# Fitting a minibinder to a CoA-binding domain

A proline stood in a loop near the middle of the site, its ring offering a small nonpolar surface with no backbone NH to satisfy. More prolines lay nearby, with a lysine and an arginine toward the edges. The target was a CoA-binding domain-containing protein from *Allomyces macrogynus*, possibly just one domain of it, and the binder had 85 residues. Every complex discussed here was modeled, and every binding outcome was a prediction rather than a measurement.

Target sequence: MASLTRQMATFFESSRFAVVGASIDKKKFGNRVLCWYIDHRKPVTPVHPKEREIEGIVAIPSLADLTGEPTDVSVSVITPPTVTKGVLEQGVAKGITKFWLQPGAEFPGWQAFADEHKVLVIAQGPCVLRDAKL

Starting binder: MSLVEKHLKELKEKQEIFEGMPAKEFKKAFKKQLERFNKEAKNKRFKTLVKAYLEFLKLANRSDALINLYSFFIDLVKAIIEALN

Backbone model:
């Protein structure tokens, strides 16, 4: 319900970030998003089921492995829609409350999910590369 | 070359062409391609994936969403092929 500007303000209040769907491939959107956080000096953890390190940062295999206060982390999601709902479920189970589904990651029912779990989900068009003005 | 491999080859060949289209045309072309794949597919995992992507495509209206959705589809088709080999 909140405006994109207000949603982004809430999203960036977190002191830590995670990128689910980070990639070692510099041509992939998941790499570009990870690099955006690095370039803007945001503490960021890449999340990938198999890669142990991406862009010089130690990766974790899932959000379930994230340490520290979960309400202080915001998550950018760049995953196939078949995977995205499970990512949000893992995040919510961990206590994460702030997600940004990058373009193409949306699954049917993402709004109902956000409402049910009372979490922030930025989705349906906004892109961190284009729309995050810091 | 397996049928799934032929589908992957076509996806890769069309990628730049589709990405150069206006979003409405890209969506229509990708939908038509997926519908044809659904009719042709013999591999169960691939056919299930195609049906899922026809649904996901309904949510994608902008070029960036379509580009990413197409790229995700390619990656998942590659994974199906790797599991066959």
């Amino acid at each position: 319900m909140a405006s994109l500007t207000r949603q982004m303000a809430t999203f960036f209040e977190s002191s830590r970030f995670a990128v689910v769907g980070a990639s070692i491939d510099k041509k992939k959107f998941g790499n570009r998003v990870l690099c955006w956080y690095i370039d803007h000096r945001k503490p960021v953890t890449p999340v990938h089921p198999k890669e142990r390190e991406i862009e010089g940062i130690v990766a974790i295999p899932s959000l379930a492995d994230l340490t520290g206060e979960p309400t202080d982390v915001s998550v950018s999601v760049i995953t196939p829609p078949t995977v995205t709902k499970g990512v949000l479920e893992q995040g919510v189970a961990k206590g994460i409350t702030k997600f940004w589904l990058q373009p193409g990651a949306e699954f049917p029912g993402w709004q109902a999910f956000a409402d049910e779990h009372k979490v922030l989900v930025i989705a349906q068009g906004p892109c961190v590369l284009r729309d995050a003005k810091l | 070359m397996s049928l799934v491999e032929k589908h992957l080859k076509e996806l890769k060949e069309k990628q730049e062409i589709f990405e150069g289209m206006p979003a409405k045309e890209f969506k229509k072309a990708f939908k038509k391609q997926l519908e044809r794949f659904n009719k042709e597919a013999k591999n169960k995992r691939f056919k299930t994936l195609v049906k899922a992507y026809l649904e996901f495509l309904k949510l994608a209206n902008r070029s960036d969403a379509l580009i990413n959705l197409y790229s995700f589809f390619i990656d998942l088709v590659k994974a199906i092929i790797e599991a066959l080999n």

The binder faced the target mainly with helices 3 and 4 and the loop between them. Each variant was made from, and compared with, the best design so far, which we call the baseline.

## L59A+S71N+L76M

These substitutions left predicted binding about the same. In helix 3, the binder's L59 had rested against target E106, F107 and P108, with a backbone hydrogen bond to Q124, and alanine held none of these contacts. In helix 4, N71 lost serine's faint touch on target K28, while M76 met target P80 as leucine had. The leucine contacts at 59 seemed dispensable, at least in this combination. The baseline stayed.

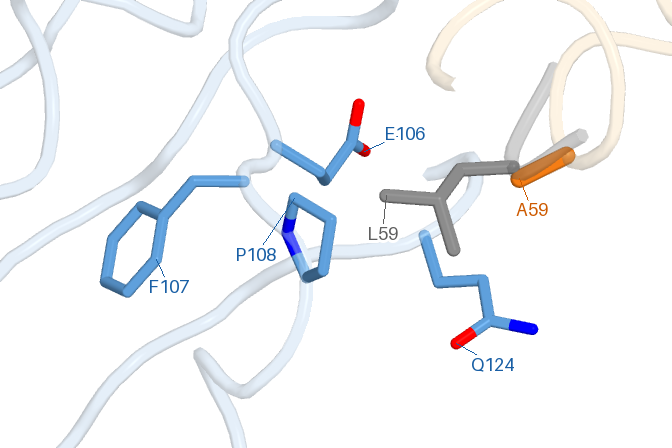
L59A beside target E106, F107, P108 and Q124, with the old side chain gray, the new one orange and target residues blue. In every panel, a dashed line is a polar contact in that particular model; the text counts only contacts that most of the models share.

## D64G

D64G came out far behind in the prediction. The aspartate, in helix 4, had lain against target P103 and formed a salt bridge with target R130. Glycine only grazed the proline. Losing the charge pair probably hurt, although glycine can also loosen a helix.

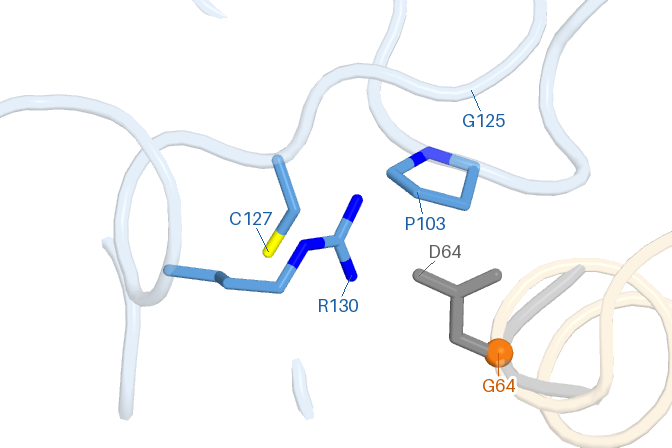
D64G with target P103, G125, C127 and R130.

## R62F

With R62F, the binder was much less likely to bind, by the model. Its loop residue R62 had sat near target R130, so removing a positive charge might have relieved repulsion. Yet the phenylalanine variant could not be placed reliably on the target.

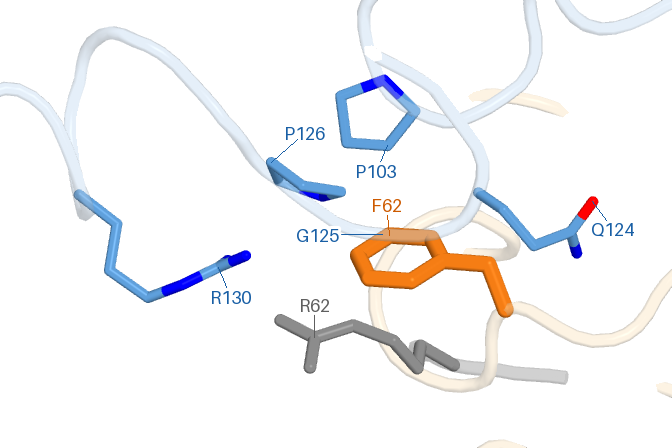
R62F laid onto the earlier pose, near target P103, Q124, G125, P126 and R130.

## R62K

Predicted binding was also far weaker with R62K. Lysine preserved the charge, but again no dependable pose emerged. Something specific to arginine, perhaps its shape or hydrogen bonding within the binder, may have mattered. The contacts did not explain it.

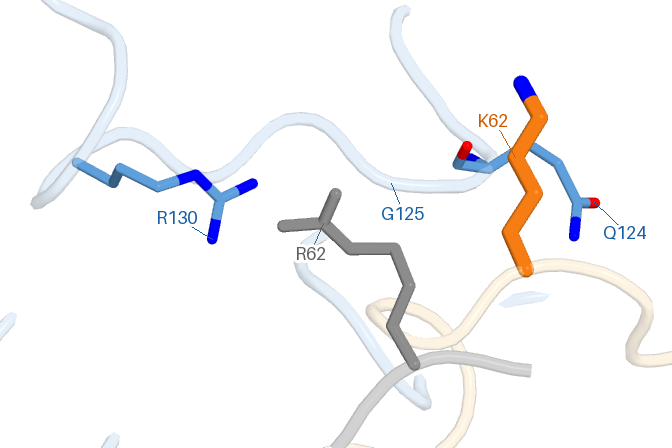
R62K laid onto the earlier pose, near target Q124, G125 and R130.

## D75H

D75H was predicted to impair binding severely. The aspartate in helix 4 had paired with target K28. The variant adopted a different pose, with histidine against target R32, C35 and W36 and hydrogen-bonded to D39. These new contacts evidently did not make up for the original arrangement, which the salt bridge may have helped secure.

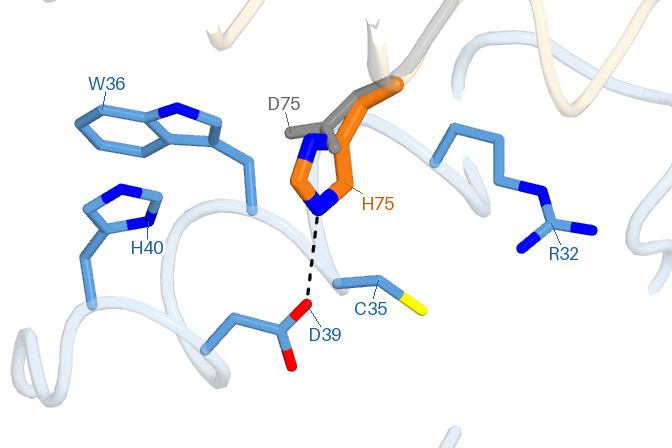
D75H with the old binder laid onto the new pose, near target R32, C35, W36, D39 and H40.

## N68Q+L69I

This pair was expected to reduce affinity sharply. In helix 4, N68 had touched target F29 and hydrogen-bonded to the backbone of P103, while L69 lay against target P81. The pose changed, leaving Q68 brushing target I38 and I69 without a lasting contact. Either the longer amide or the branching near the backbone could have spoiled a close fit.

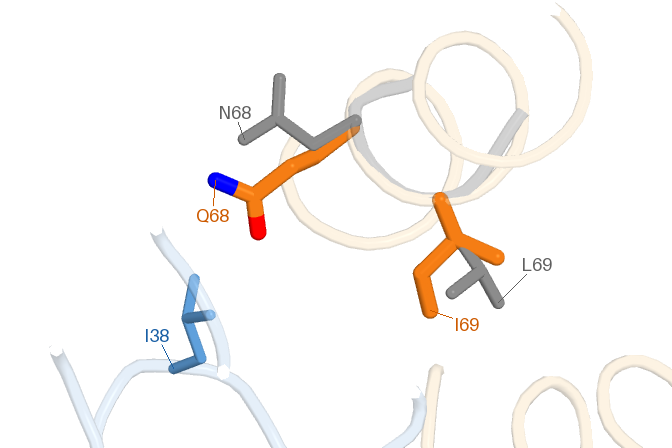
N68Q+L69I with the old binder laid onto the new pose, near target I38.

## K39R+R45E+S71D

This variant came out ahead in the prediction and became the baseline. Where serine had only skimmed target K28, the binder's D71 formed a salt bridge, joining D75 one helical turn away. Positions 39 in helix 2 and 45 in helix 3 had no stable target contact before or after. The new charge pair was the likeliest explanation, though it was not tested alone.

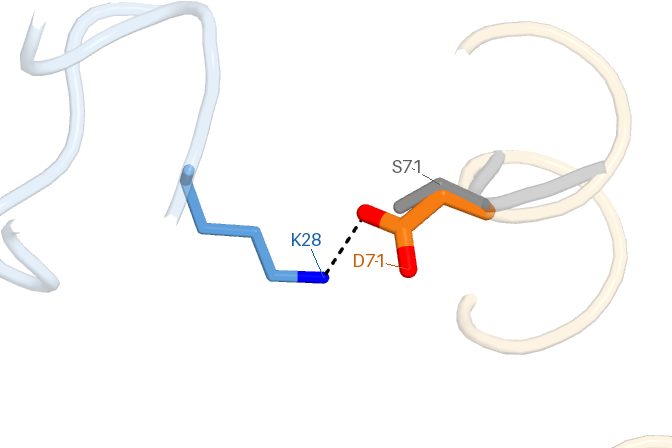
S71D beside target K28.

## D71S+F72L+L76N

The model made binding far less likely with this combination, and found no trustworthy pose. The substitutions removed the new salt bridge, the aromatic ring that had nestled among target I78, T79, P80 and G104, and the leucine against P80. Their separate costs could not be distinguished.

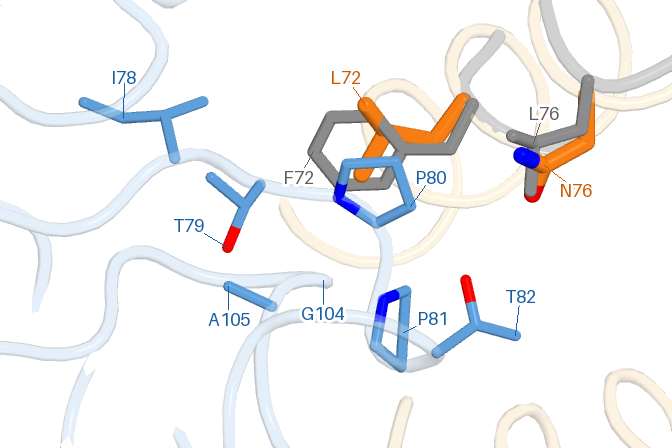
F72L+L76N with target I78, T79, P80, P81, T82, G104 and A105.

## Y53P

Y53P fell far behind in the prediction. The tyrosine had made only light contact with target P80 and P81, yet the variant had no convincing pose. Proline lacks the backbone NH needed for helical hydrogen bonding, so it probably disturbed the binder's helix 3.

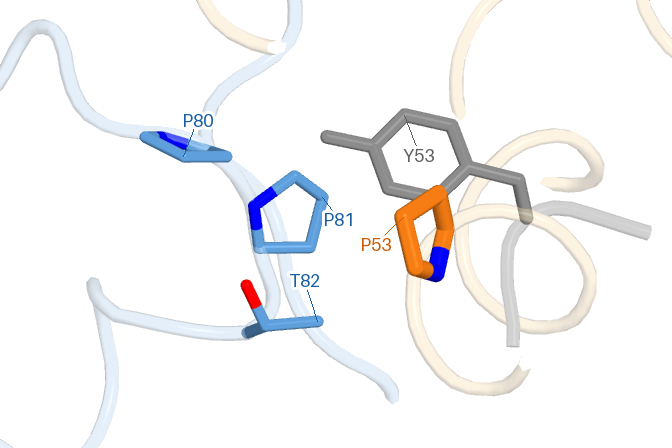
Y53P near target P80, P81 and T82.

## F56A+K78E

Predicted binding was stronger with F56A+K78E, which became the baseline. The phenylalanine in helix 3 had covered target P81, T82 and P108, whereas alanine reached only P81. Binder position 78, in helix 4, had no sustained target contact either way. Less bulk may have eased the fit, or the charge reversal may have helped indirectly; the contacts did not settle it.

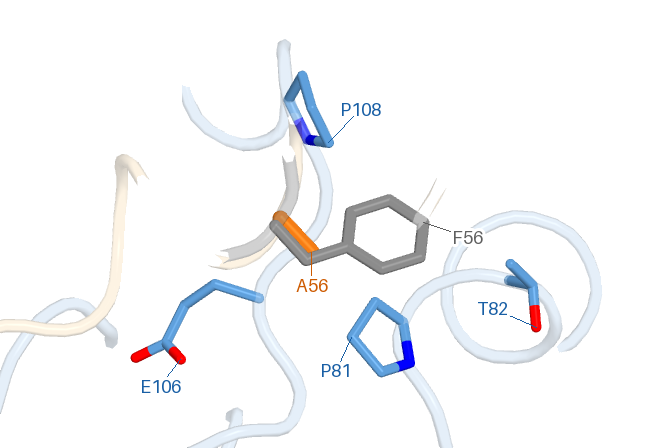
F56A with target P81, T82, E106 and P108.

## L59Y+R62E

These substitutions were predicted to weaken binding greatly. Y59 retained target P108 and the backbone hydrogen bond to Q124 but lost E106 and F107. E62 merely skirted target G125 and R130, forming no salt bridge despite its favorable charge. Since alanine had been tolerated at 59 and both earlier replacements of R62 had fared badly, position 62 was the stronger suspect.

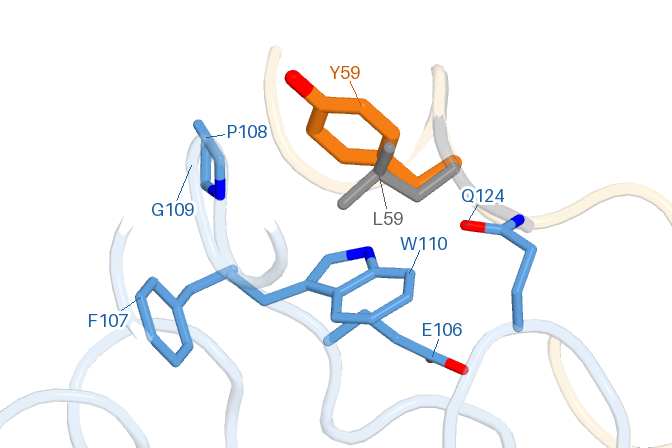
L59Y with target E106, F107, P108, G109, W110 and Q124.

## A56L+A65W

A large drop in affinity was expected for this pair. L56 touched target P81, as alanine had. In helix 4, A65 had met only target P103, while tryptophan also reached G104, E106, Q124 and G125. The binder's R62 gained contact and a backbone hydrogen bond with target G125, and its L69 reached G104, but its L59 lost E106, F107 and the bond to Q124. The large ring may have wedged the interface out of its preferred fit, though L56 could have contributed.

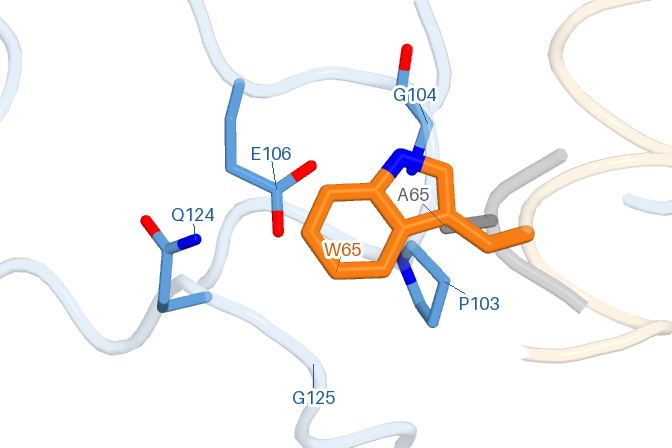
A65W with target P103, G104, E106, Q124 and G125.

## L76E

L76E was predicted to improve binding and was carried forward as the baseline. Glutamate kept leucine's contact with target P80 and added a hydrogen bond to T82. It apparently suited both neighbors, with methylene groups for the proline ring and a carboxylate for the threonine.

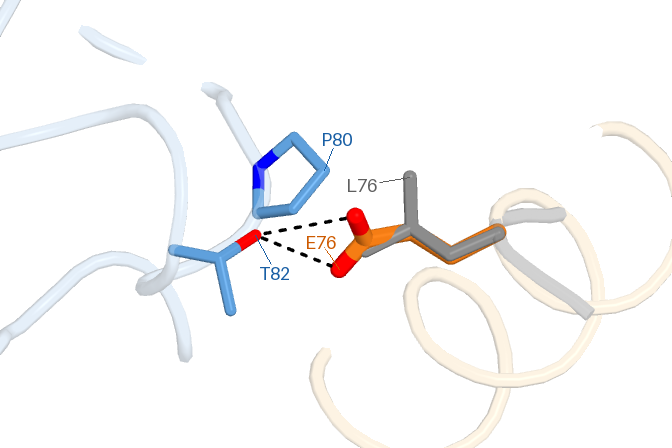
L76E beside target P80 and T82.

## L49M+F72L+D75S

This variant finished well behind in the prediction, by a large margin. M49, in helix 3, lost leucine's marginal contact with target T82. L72 retained target T79 and P80 but no longer reached I78 or G104, and S75 offered target K28 a hydrogen bond in place of a salt bridge. Thinner packing and weaker electrostatic attraction were both plausible causes.

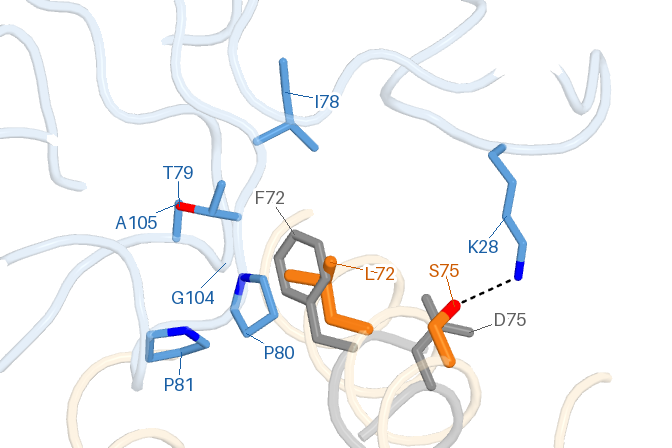
F72L+D75S with target K28, I78, T79, P80, P81, G104 and A105.

## D64N+E76K

Predicted binding became much weaker with D64N+E76K. N64 still met target P103 but lost the salt bridge to R130, and K76 still met target P80 but lost the hydrogen bond to T82. With the packing preserved, the result pointed toward the carboxylates, without separating their contributions.

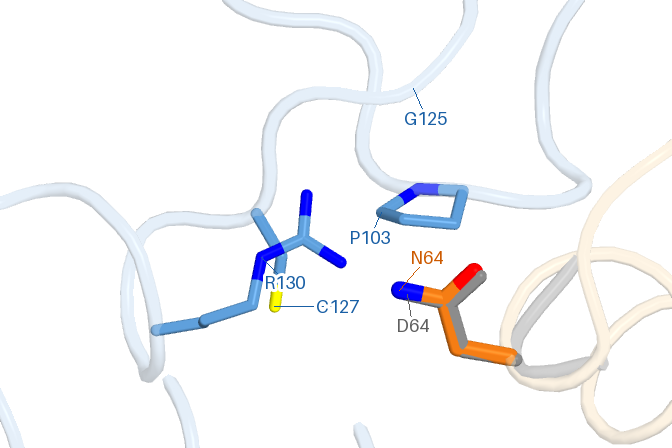
D64N with target P103, G125, C127 and R130.

## E55S+L59K+F72Q

By the model, this variant was far less likely to bind, and its placement was uncertain. The binder's E55, in helix 3, had only grazed target P108, but L59 and F72 had lain against largely nonpolar surfaces. Lysine and glutamine would probably have been costly to bury there.

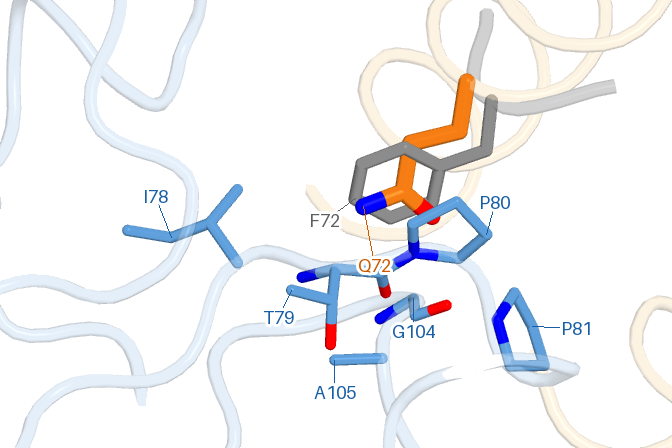
F72Q with target I78, T79, P80, P81, G104 and A105.

## R62K+A65D+F72L

This combination was expected to reduce affinity drastically, and it yielded no reliable pose. R62K alone had already been damaging in the starting design. Here it came with a charge where A65 had met target P103, and with the loss of the binder's ring at 72, so neither addition could be judged separately.

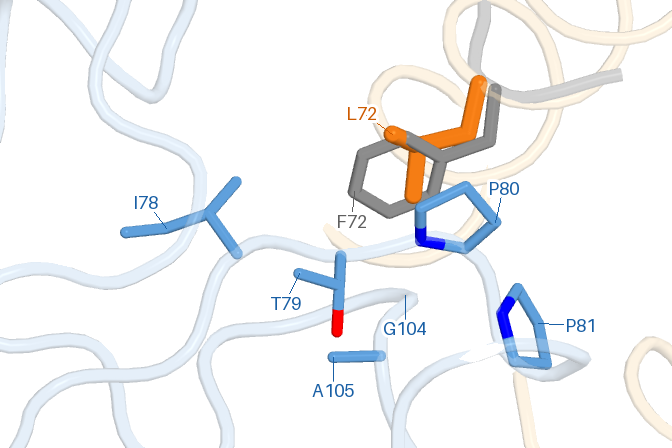
F72L with target I78, T79, P80, P81, G104 and A105.

## What the predictions favored

The best design carried K39R+R45E+F56A+S71D+L76E+K78E. It came out far ahead of the start in the prediction, with a confidently modeled interface.

Final binder: MSLVEKHLKELKEKQEIFEGMPAKEFKKAFKKQLERFNREAKNKEFKTLVKAYLEALKLANRSDALINLYDFFIDEVEAIIEALN

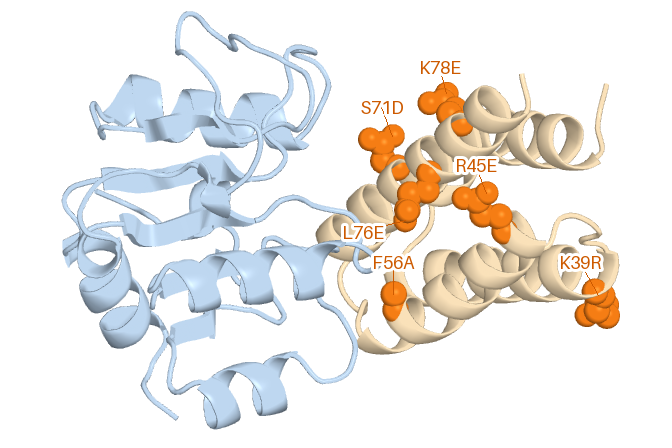
The final complex, with the target pale blue, the binder pale orange and side chains that differ from the start shown as orange spheres.

The predictions favored a binder whose helix 4 carried most of the interface, with acidic side chains around a snug center. Aspartate at binder position 64 paired with target R130, aspartates at 71 and 75 with target K28, and glutamate at 76 served target P80 and T82.

In the center, they favored the binder's F72 against target I78, T79, P80 and G104, a small A65 against P103, N68 bonding to that proline's backbone, and L69 against P81. These preferences came from combined substitutions, so each was less certain alone. In helix 3, Y53 finished against target P81 and T82, alanine sufficed at 56, and L59 covered target E106 to P108, though it appeared less essential. The binder's loop was best left with R62, despite the like charge nearby.

The changes to avoid, by these predictions, were replacing that arginine, removing the interface carboxylates, putting proline into helix 3, and placing bulk or charge at 65 or a smaller or polar side chain at 72.